The target is an Rrf2 family transcriptional regulator from Bacillota. Its site combines helical residues, including two tyrosines and an arginine, with neighbouring loops that offer hydrogen-bonding partners.

Target sequence, possibly one domain of the protein: MKISAKGRYGLQAMLDLTLESTELVTLSSIAQRQNISPNYLEQIFSALRKAGLVKSVKGAQGGYTLAHTADRITAGQILRVLEGDLCQIGETVQAMYSDASTQLFLQQEVFEKLQVCVNELLDGLSLESLASEFSKQQQNLNLMYFI

Starting design, a 64-residue minibinder: PFYSKAAIEWLRQNLPQGDFDAFMDEYEEVAKRVKDEGEGRRELRKFIEETFGPEKAEAAEAQQ

This is the structural model for those sequences.
Amino acid sequence: MKISAKGRYGLQAMLDLTLESTELVTLSSIAQRQNISPNYLEQIFSALRKAGLVKSVKGAQGGYTLAHTADRITAGQILRVLEGDLCQIGETVQAMYSDASTQLFLQQEVFEKLQVCVNELLDGLSLESLASEFSKQQQNLNLMYFI
Amino acid sequence: PFYSKAAIEWLRQNLPQGDFDAFMDEYEEVAKRVKDEGEGRRELRKFIEETFGPEKAEAAEAQQ
């Protein structure tokens, strides 16, 4: 399974937004910190806003904020918005359906079960938990460099 | 092919990795839909220009 550039950039940008403690975070600042083309990032945030994961704030200092608390937004939600059907594993039962029971059996016993596991993993990864873990790792790296 | 190996390598060297990956994702989607090389090349040039700027689009074309 391969996550697209849109999905990877979306996770990076949403984590950046979560880590910044300010109420208002501009797309240009995220683009600069994450080294993402600003126009591509705008497309990503347009999709996230339409899905209700972020809110835009108008004005001279335009920017974004999370639409919900960071513990209620998950990597799974972000990837489902940005990947579309490309995050799906296997085919729908109807698309694979035939009189050959082997194809249906494998769809049910392997691919549907794998998709459940992937969704459970990703829906267990909140932005809050990811931001907390990242911050802990950064603190540990800083201590190593200061002895 | 819509873009030469030289043009693709130039983009790899002159875009951040994630931006290059976005270009390759778009290349693959256009290749599934568009069979005419001229049309596919025009679509990808437009993508580069709109997403990464006209200078990147012109420079990539110069590598063809």
């Amino acid at each position: 399974m391969k996550i697209s550039a849109k999905g990877r950039y979306g996770l990076q940008a949403m984590l950046d937004l979560t880590l910044e403690s300010t109420e208002l975070v501009t797309l240009s600042s995220i683009a600069q910190r994450q080294n993402i083309s600003p126009n591509y990032l705008e497309q990503i945030f347009s999709a996230l806003r339409k899905a209700g994961l972020v809110k835009s704030v108008k004005g001279a200092q335009g920017g974004y904020t999370l639409a919900h608390t960071a513990d209620r937004i998950t990597a799974g939600q972000i990837l489902r918005v940005l990947e579309g059907d490309l995050c799906q594993i296997g085919e729908t039962v109807q698309a694979m359906y035939s009189d050959a029971s082997t194809q249906l059996f494998l769809q049910q016993e392997v691919f549907e079960k794998l998709q459940v596991c992937v969704n459970e993993l990703l829906d267990g990864l909140s932005l809050e938990s990811l931001a907390s873990e990242f911050s802990k790792q950064q603190q540990n790296l800083n201590l190593m460099y200061f002895i | 092919p819509f873009y030469s190996k030289a043009a693709i390598e130039w983009l790899r060297q002159n875009l951040p990795q994630g931006d290059f990956d976005a270009f390759m994702d778009e290349y693959e989607e256009v290749a599934k839909r568009v069979k005419d090389e001229g049309e596919g090349r025009r679509e990808l040039r437009k993508f580069i220009e709109e997403t990464f700027g006209p200078e990147k689009a012109e420079a990539a074309e110069a590598q063809q």

At the outset, the binder's second helix meets target Ser4, Ala5, Arg8, Tyr9, Ser37 and Tyr40, its third helix meets Ser37, Asn39 and Tyr40, and a loop touches Asn35. All structures and binding outcomes here are computed, not measured. Each mutant is made from and compared with the best design so far, called the template.

## Mutant 1

Would swapping the template for a mutant with A22L, E50G and F52W improve predicted binding? No, it is a large setback. In the template, binder Ala22 rests against target Tyr40, the backbone of binder Glu50 hydrogen-bonds to target Asn39, and binder Phe52 touches target Ser37. The mutant cannot be placed reliably on the target. Larger side chains may crowd the interface and glycine may loosen the third helix, but these effects cannot be separated here.

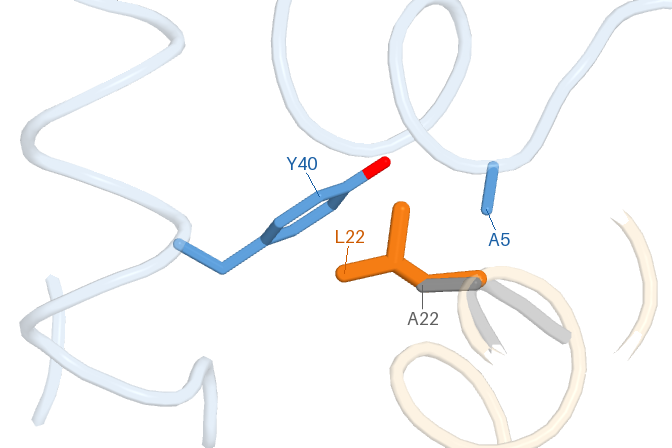
A22L is overlaid on the template's pose near target Ala5 and Tyr40, with the old side chain gray, the new one orange and target residues blue. Dashes in these pictures mark polar contacts in a single prediction; only those that persist from model to model count as bonds in the text.

## Mutant 2

Does the mutant with K5E and T51M show enhanced predicted affinity? Yes, it is enhanced, and this becomes the template. Binder position 5, in the first helix, makes no lasting target contact before or after. In the third helix, Met51 keeps threonine's backbone hydrogen bond to target Ser37 and its contact with Tyr40. These contacts do not explain the gain, and neither replacement can take sole credit.

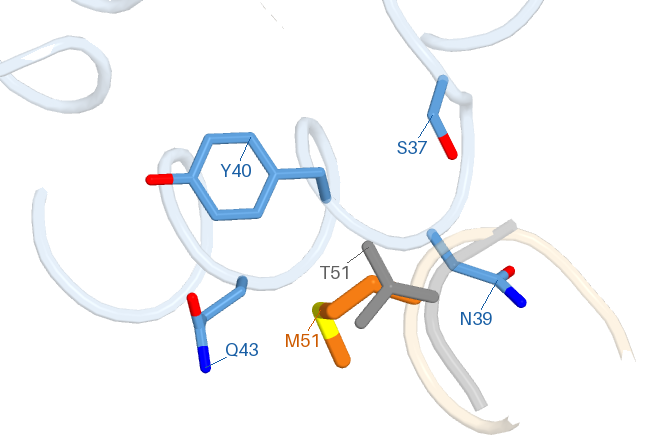
T51M is shown with target Ser37, Asn39, Tyr40 and Gln43.

## Mutant 3

In what direction, if any, would P16V, D25S and M51Q move modelled binding? Sharply downward. In the template, the binder's loop residue Pro16 touches target Asn35, and Met51 lies against target Tyr40. Binder Asp25 forms a salt bridge with target Lys2, touches Ser4 and hydrogen-bonds to the Ala5 backbone. No dependable arrangement emerges for the mutant. Losing aspartate's charge is one plausible cause, though all three replacements alter contact residues.

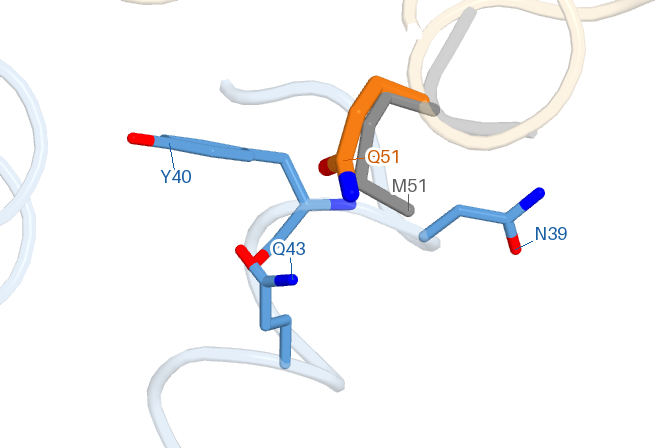
M51Q is overlaid on the template's pose near target Asn39, Tyr40 and Gln43.

## Mutant 4

Would A22L alone disrupt binding? Yes, predicted binding is severely disrupted. Binder Ala22, in the second helix, presents just a methyl group to target Tyr40, and with leucine there the binder finds no convincing position. Both residues are hydrophobic, so the likely problem is size: the helix seems to sit too close to the target to admit a longer side chain.

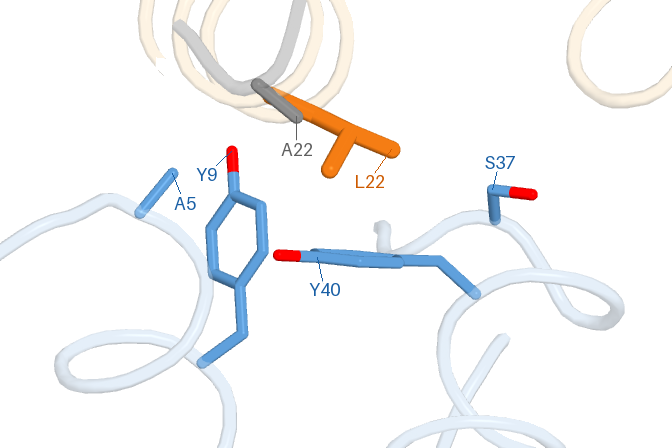
A22L is shown with target Ala5, Tyr9, Ser37 and Tyr40.

## Mutant 5

What happens to computed binding if we go with Q17P, L44I and Q63A? It improves, and all three join the template. These positions lie in the binder's second, third and fourth helices respectively, and none touches the target consistently in either design. Proline is often well suited to the start of a helix and might steady the second one, but the contacts offer no explanation and no replacement is isolated.

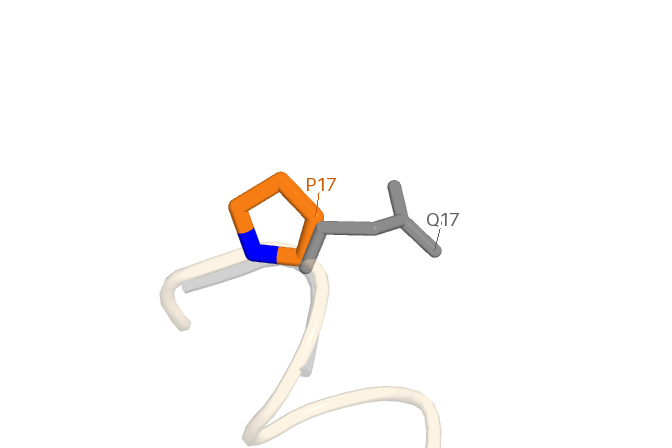
Q17P is shown with no target residue close enough to draw.

## Mutant 6

Would D19W and F47I make this binder worse or better? Far worse, the prediction says. Binder Asp19, in the second helix, hydrogen-bonds to target Tyr9 through both backbone and side chain, bonds to the backbone of target Ser37, and nestles against both. Binder Phe47, in the third helix, touches target Tyr40. The mutant's placement is uncertain. Tryptophan is bulky and cannot accept hydrogen bonds as a carboxylate does, which probably matters, although losing the Phe47 ring may contribute.

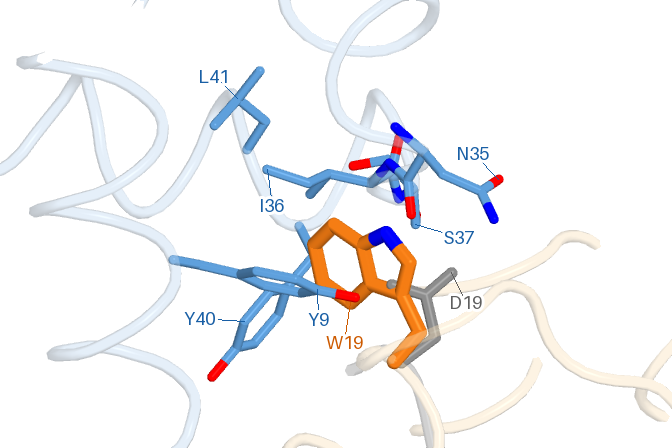
D19W is overlaid on the template's pose among target Tyr9, Asn35, Ile36, Ser37, Tyr40 and Leu41.

## Mutant 7

Would adopting D21E, E50T and F52Q improve our design? No, a major setback is predicted. The template has a salt bridge from binder Asp21 to target Arg8, while binder Glu50 and Phe52 meet target Asn39 and Ser37 respectively. The mutant gives no trustworthy complex. Glutamate keeps the charge but extends its reach, threonine suits helices less well, and glutamine replaces an aromatic ring with a polar group. Any of these could be responsible.

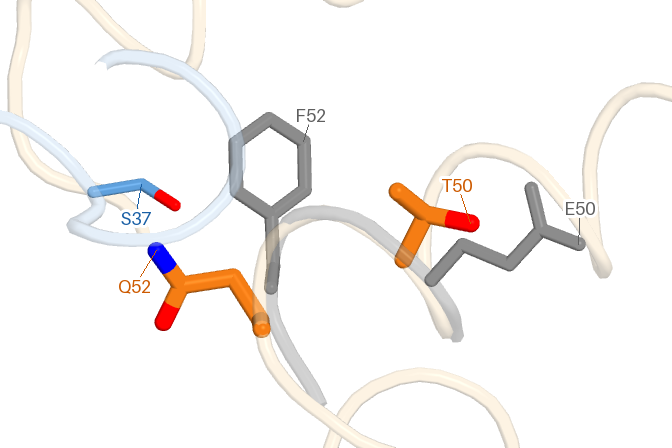
E50T and F52Q are overlaid on the template's pose near target Ser37.

## Mutant 8

Does the E50P mutant show higher predicted affinity than the template? No, it is greatly diminished. Binder Glu50 bonds to target Asn39 through its backbone, so its side chain might look dispensable. Proline, however, alters the backbone itself and lacks the amide hydrogen that helices rely on. It probably distorts this late turn of the third helix, and the mutant has no well-defined position on the target.

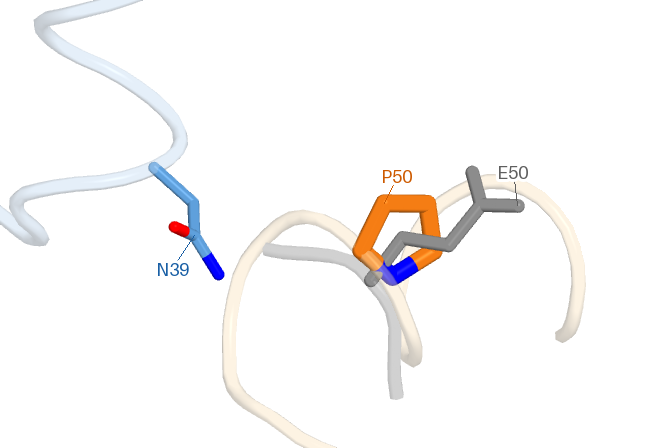
E50P is shown with target Asn39.

## Mutant 9

Which way, if at all, would P16R and F47R move predicted binding? Steeply downward. Binder Pro16 and Phe47 lay their rings against target Asn35 and Tyr40 respectively, and with arginines in their place no reliable fit appears. Long, charged side chains may serve poorly in these close contacts, and removing proline may also loosen the loop.

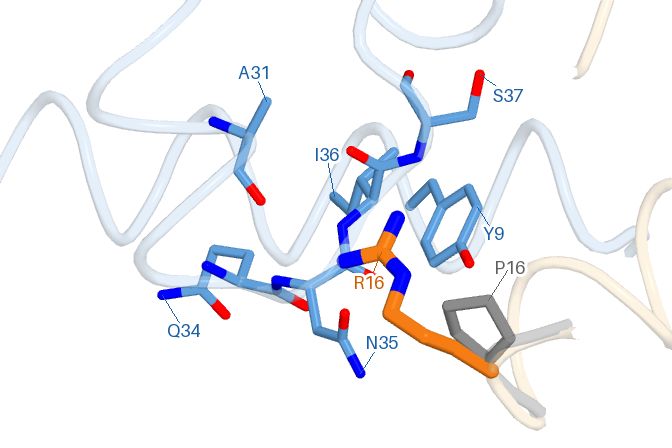
P16R is overlaid on the template's pose among target Tyr9, Ala31, Gln34, Asn35, Ile36 and Ser37.

## Mutant 10

Would P16Q, E50N and M51L disrupt binding? Yes, modelled binding suffers badly. These binder positions meet target Asn35, Asn39, Ser37 and Tyr40 in the template, but the mutant's placement is too uncertain to show new contacts. Every mutant lacking Pro16 has fared poorly, which suggests that its rigidity helps, although it is never replaced on its own.

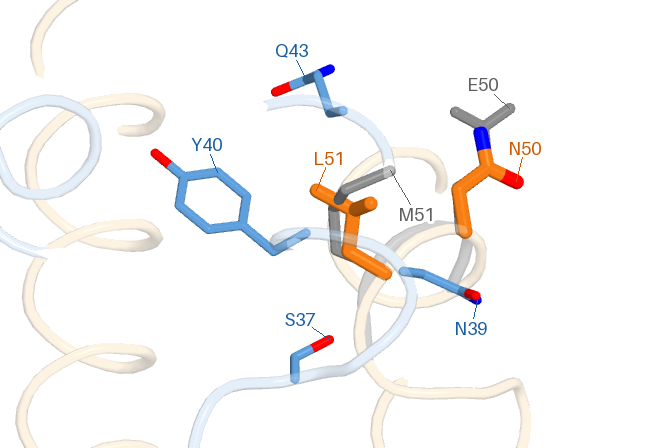
M51L and E50N are overlaid on the template's pose near target Ser37, Asn39, Tyr40 and Gln43.

## Mutant 11

What happens to binding with M51S? It is predicted to improve, and Ser51 enters the template. Where the backbone of binder Met51 bonds to target Ser37, that of Ser51 bonds directly to the backbone of target Tyr40. Serine still touches Tyr40, and its hydroxyl adds a hydrogen bond to target Gln43.

Elsewhere, binder Asp19 gains a hydrogen bond to the target Ser37 side chain and binder Phe52 reaches target Tyr40, while binder Glu50 loses its bond to target Asn39. A small polar side chain apparently lets the third helix settle more closely into the site.

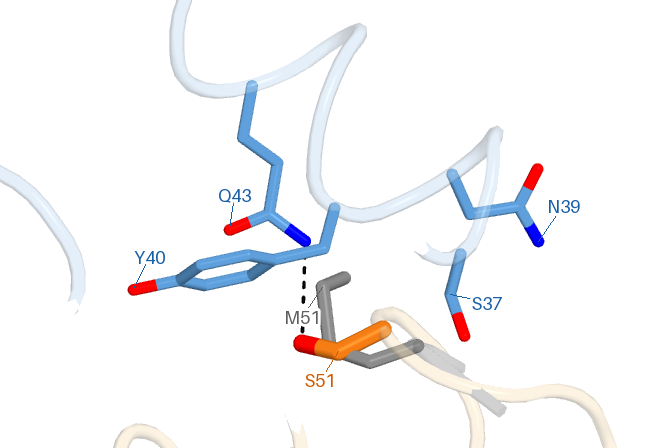
M51S is shown with target Ser37, Asn39, Tyr40 and Gln43.

## Mutant 12

Would E5K, S51T and A63Q make predicted binding worse or better? Much worse. Binder positions 5 and 63 still have no lasting target contact. Thr51 touches target Tyr40 but gives up serine's hydrogen bonds to Tyr40 and Gln43, returning to the backbone bond with Ser37. Binder Asp19 and Phe52 lose their recent gains. Binder Glu50 regains its bond to target Asn39 and binder Asp21 presses against target Arg8, apparently without making up the difference.

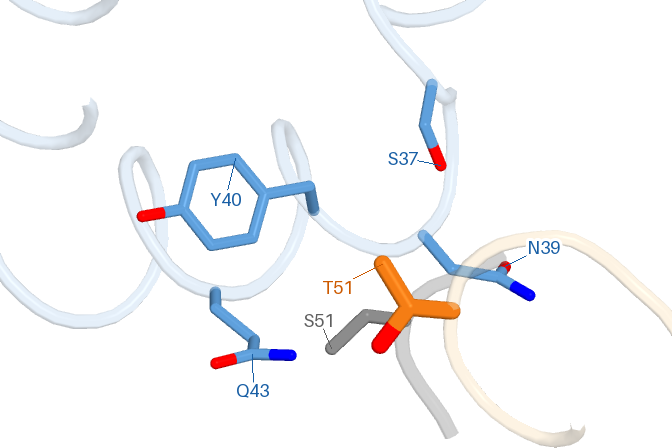
S51T is shown with target Ser37, Asn39, Tyr40 and Gln43.

## Mutant 13

Would S51T by itself improve on the template? No, it is a large computed setback. Binder position 51 again trades its hydrogen bonds with target Tyr40 and Gln43 for one with Ser37. The surrounding contacts shift as in the previous mutant, and binder Asp19 also stops packing against target Tyr9. Threonine keeps serine's hydroxyl, so its extra methyl group is the likely obstacle to the closer fit.

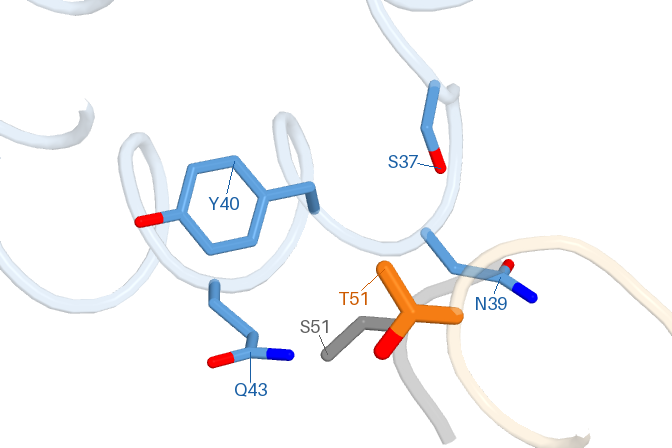
S51T appears beside target Ser37, Asn39, Tyr40 and Gln43.

## Mutant 14

Does A22R enhance the expected affinity? No, it falls steeply. Binder Ala22 sits against target Tyr40, whereas the arginine mutant cannot be positioned with confidence. Hydrophobic leucine and charged arginine give the same result here, which points to limited room as the shared cause.

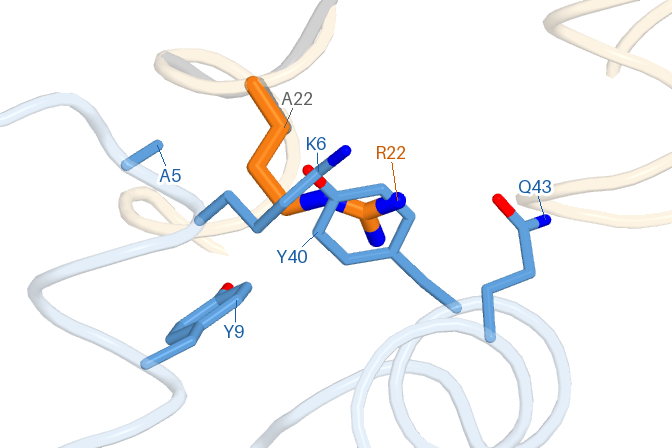
A22R is overlaid on the template's pose among target Ala5, Lys6, Tyr9, Tyr40 and Gln43.

## Mutant 15

In what direction, if any, would D19G, F47L and S51H take predicted binding? Far downward. Glycine removes the binder carboxylate that bonds to target Tyr9 and Ser37, leucine removes a ring that touches target Tyr40, and histidine adds bulk where serine fits beside target Tyr40 and Gln43. No credible complex results, and each replacement is a plausible contributor.

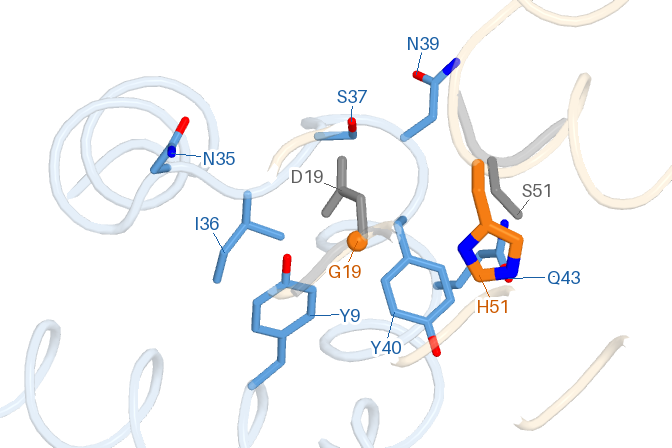
S51H and D19G are overlaid on the template's pose among target Tyr9, Asn35, Ile36, Ser37, Asn39, Tyr40 and Gln43.

## Mutant 16

Would S51T with E58A disturb binding? Yes, predicted binding is heavily disrupted. Binder position 58, in the fourth helix, has no consistent target contact as either residue. Thr51 again lacks the hydrogen bonds to target Tyr40 and Gln43, while the older backbone bonds to target Ser37 and Asn39 return. Binder Asp19 loses some contact with target Tyr9 and Ser37, and binder Phe47 leaves target Tyr40. Since S51T alone causes a large drop, this says little about E58A.

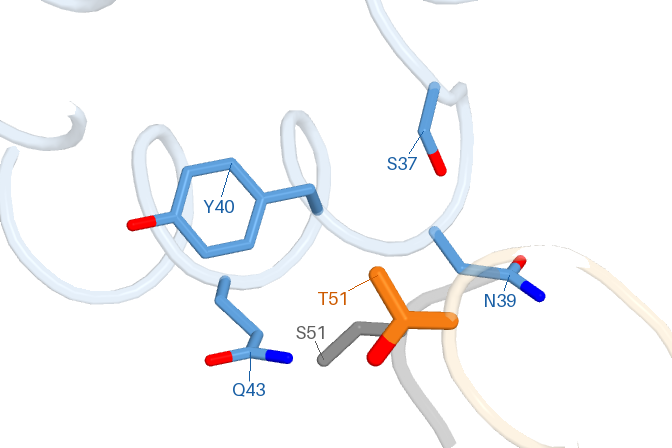
S51T is drawn alongside target Ser37, Asn39, Tyr40 and Gln43.

## Mutant 17

What happens if we go with Q13E and S51N? Modelled binding gets much weaker. Binder position 13, in the first helix, holds no steady contact either way. Asn51 touches target Tyr40 but makes neither of serine's hydrogen bonds, suggesting that polarity alone is not enough. Binder Phe47 also loses its contact with that tyrosine, and a new salt bridge from binder Glu28 to target Lys2 does not rescue the mutant.

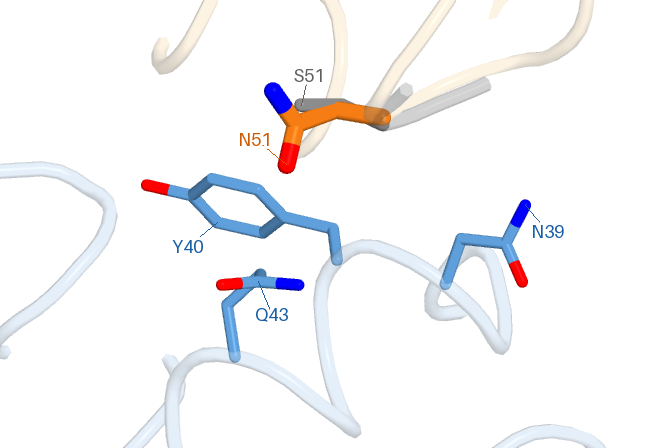
S51N is shown with target Asn39, Tyr40 and Gln43.

## Mutant 18

Hypothetically, would D25E and E50D make the binder worse or better? Its predicted binding is far worse. Binder Glu25 keeps the hydrogen bond to the target Ala5 backbone and rests against Ser4 and Ala5, but loses the salt bridge with target Lys2. Binder position 50 only grazes target Asn39 and Gln43 in both designs. The lost bridge may matter, as may aspartate's weaker preference for helices at position 50. Conserving charge does not guarantee conserving fit.

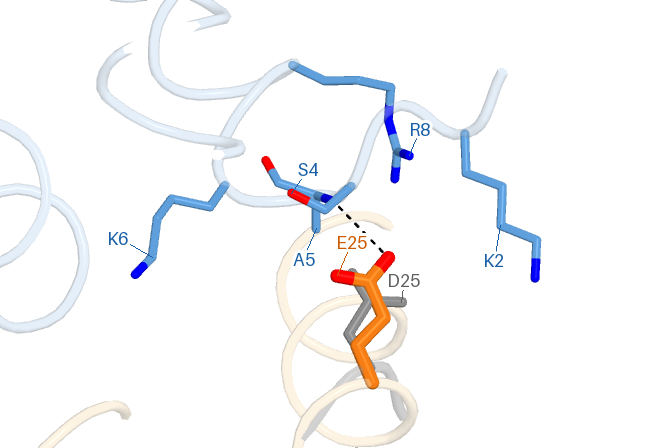
D25E is shown with target Lys2, Ser4, Ala5, Lys6 and Arg8.

## What this target wants

The best design is mutant 11, which carries K5E, Q17P, L44I, T51S and Q63A relative to the start. It is predicted to bind far better than the starting design, with a confidently modelled interface.

Final sequence: PFYSEAAIEWLRQNLPPGDFDAFMDEYEEVAKRVKDEGEGRREIRKFIEESFGPEKAEAAEAAQ

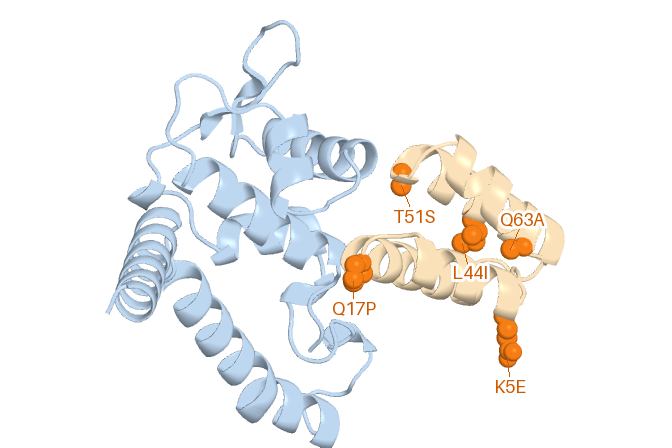
The whole final complex shows the target in pale blue and the binder in pale orange, with side chains that differ from the start as orange spheres.

The predictions favor short acidic side chains along the binder's second helix: Asp19 for hydrogen bonds to target Tyr9 and Ser37, Asp21 for target Arg8, and Asp25 for target Lys2 and the Ala5 backbone. They also favor keeping binder Pro16 against target Asn35, and the aromatic binder residues Phe47 and Phe52 against target Tyr40. Support for all of these comes from contacts and combined replacements, so their individual importance is less certain.

The clearest preference is for small binder residues beside target Tyr40: alanine at position 22, and serine at position 51, where it bonds to the target's Tyr40 backbone and Gln43 side chain. The predictions argue against bulk at position 22, proline at position 50, and even one extra methyl group on Ser51.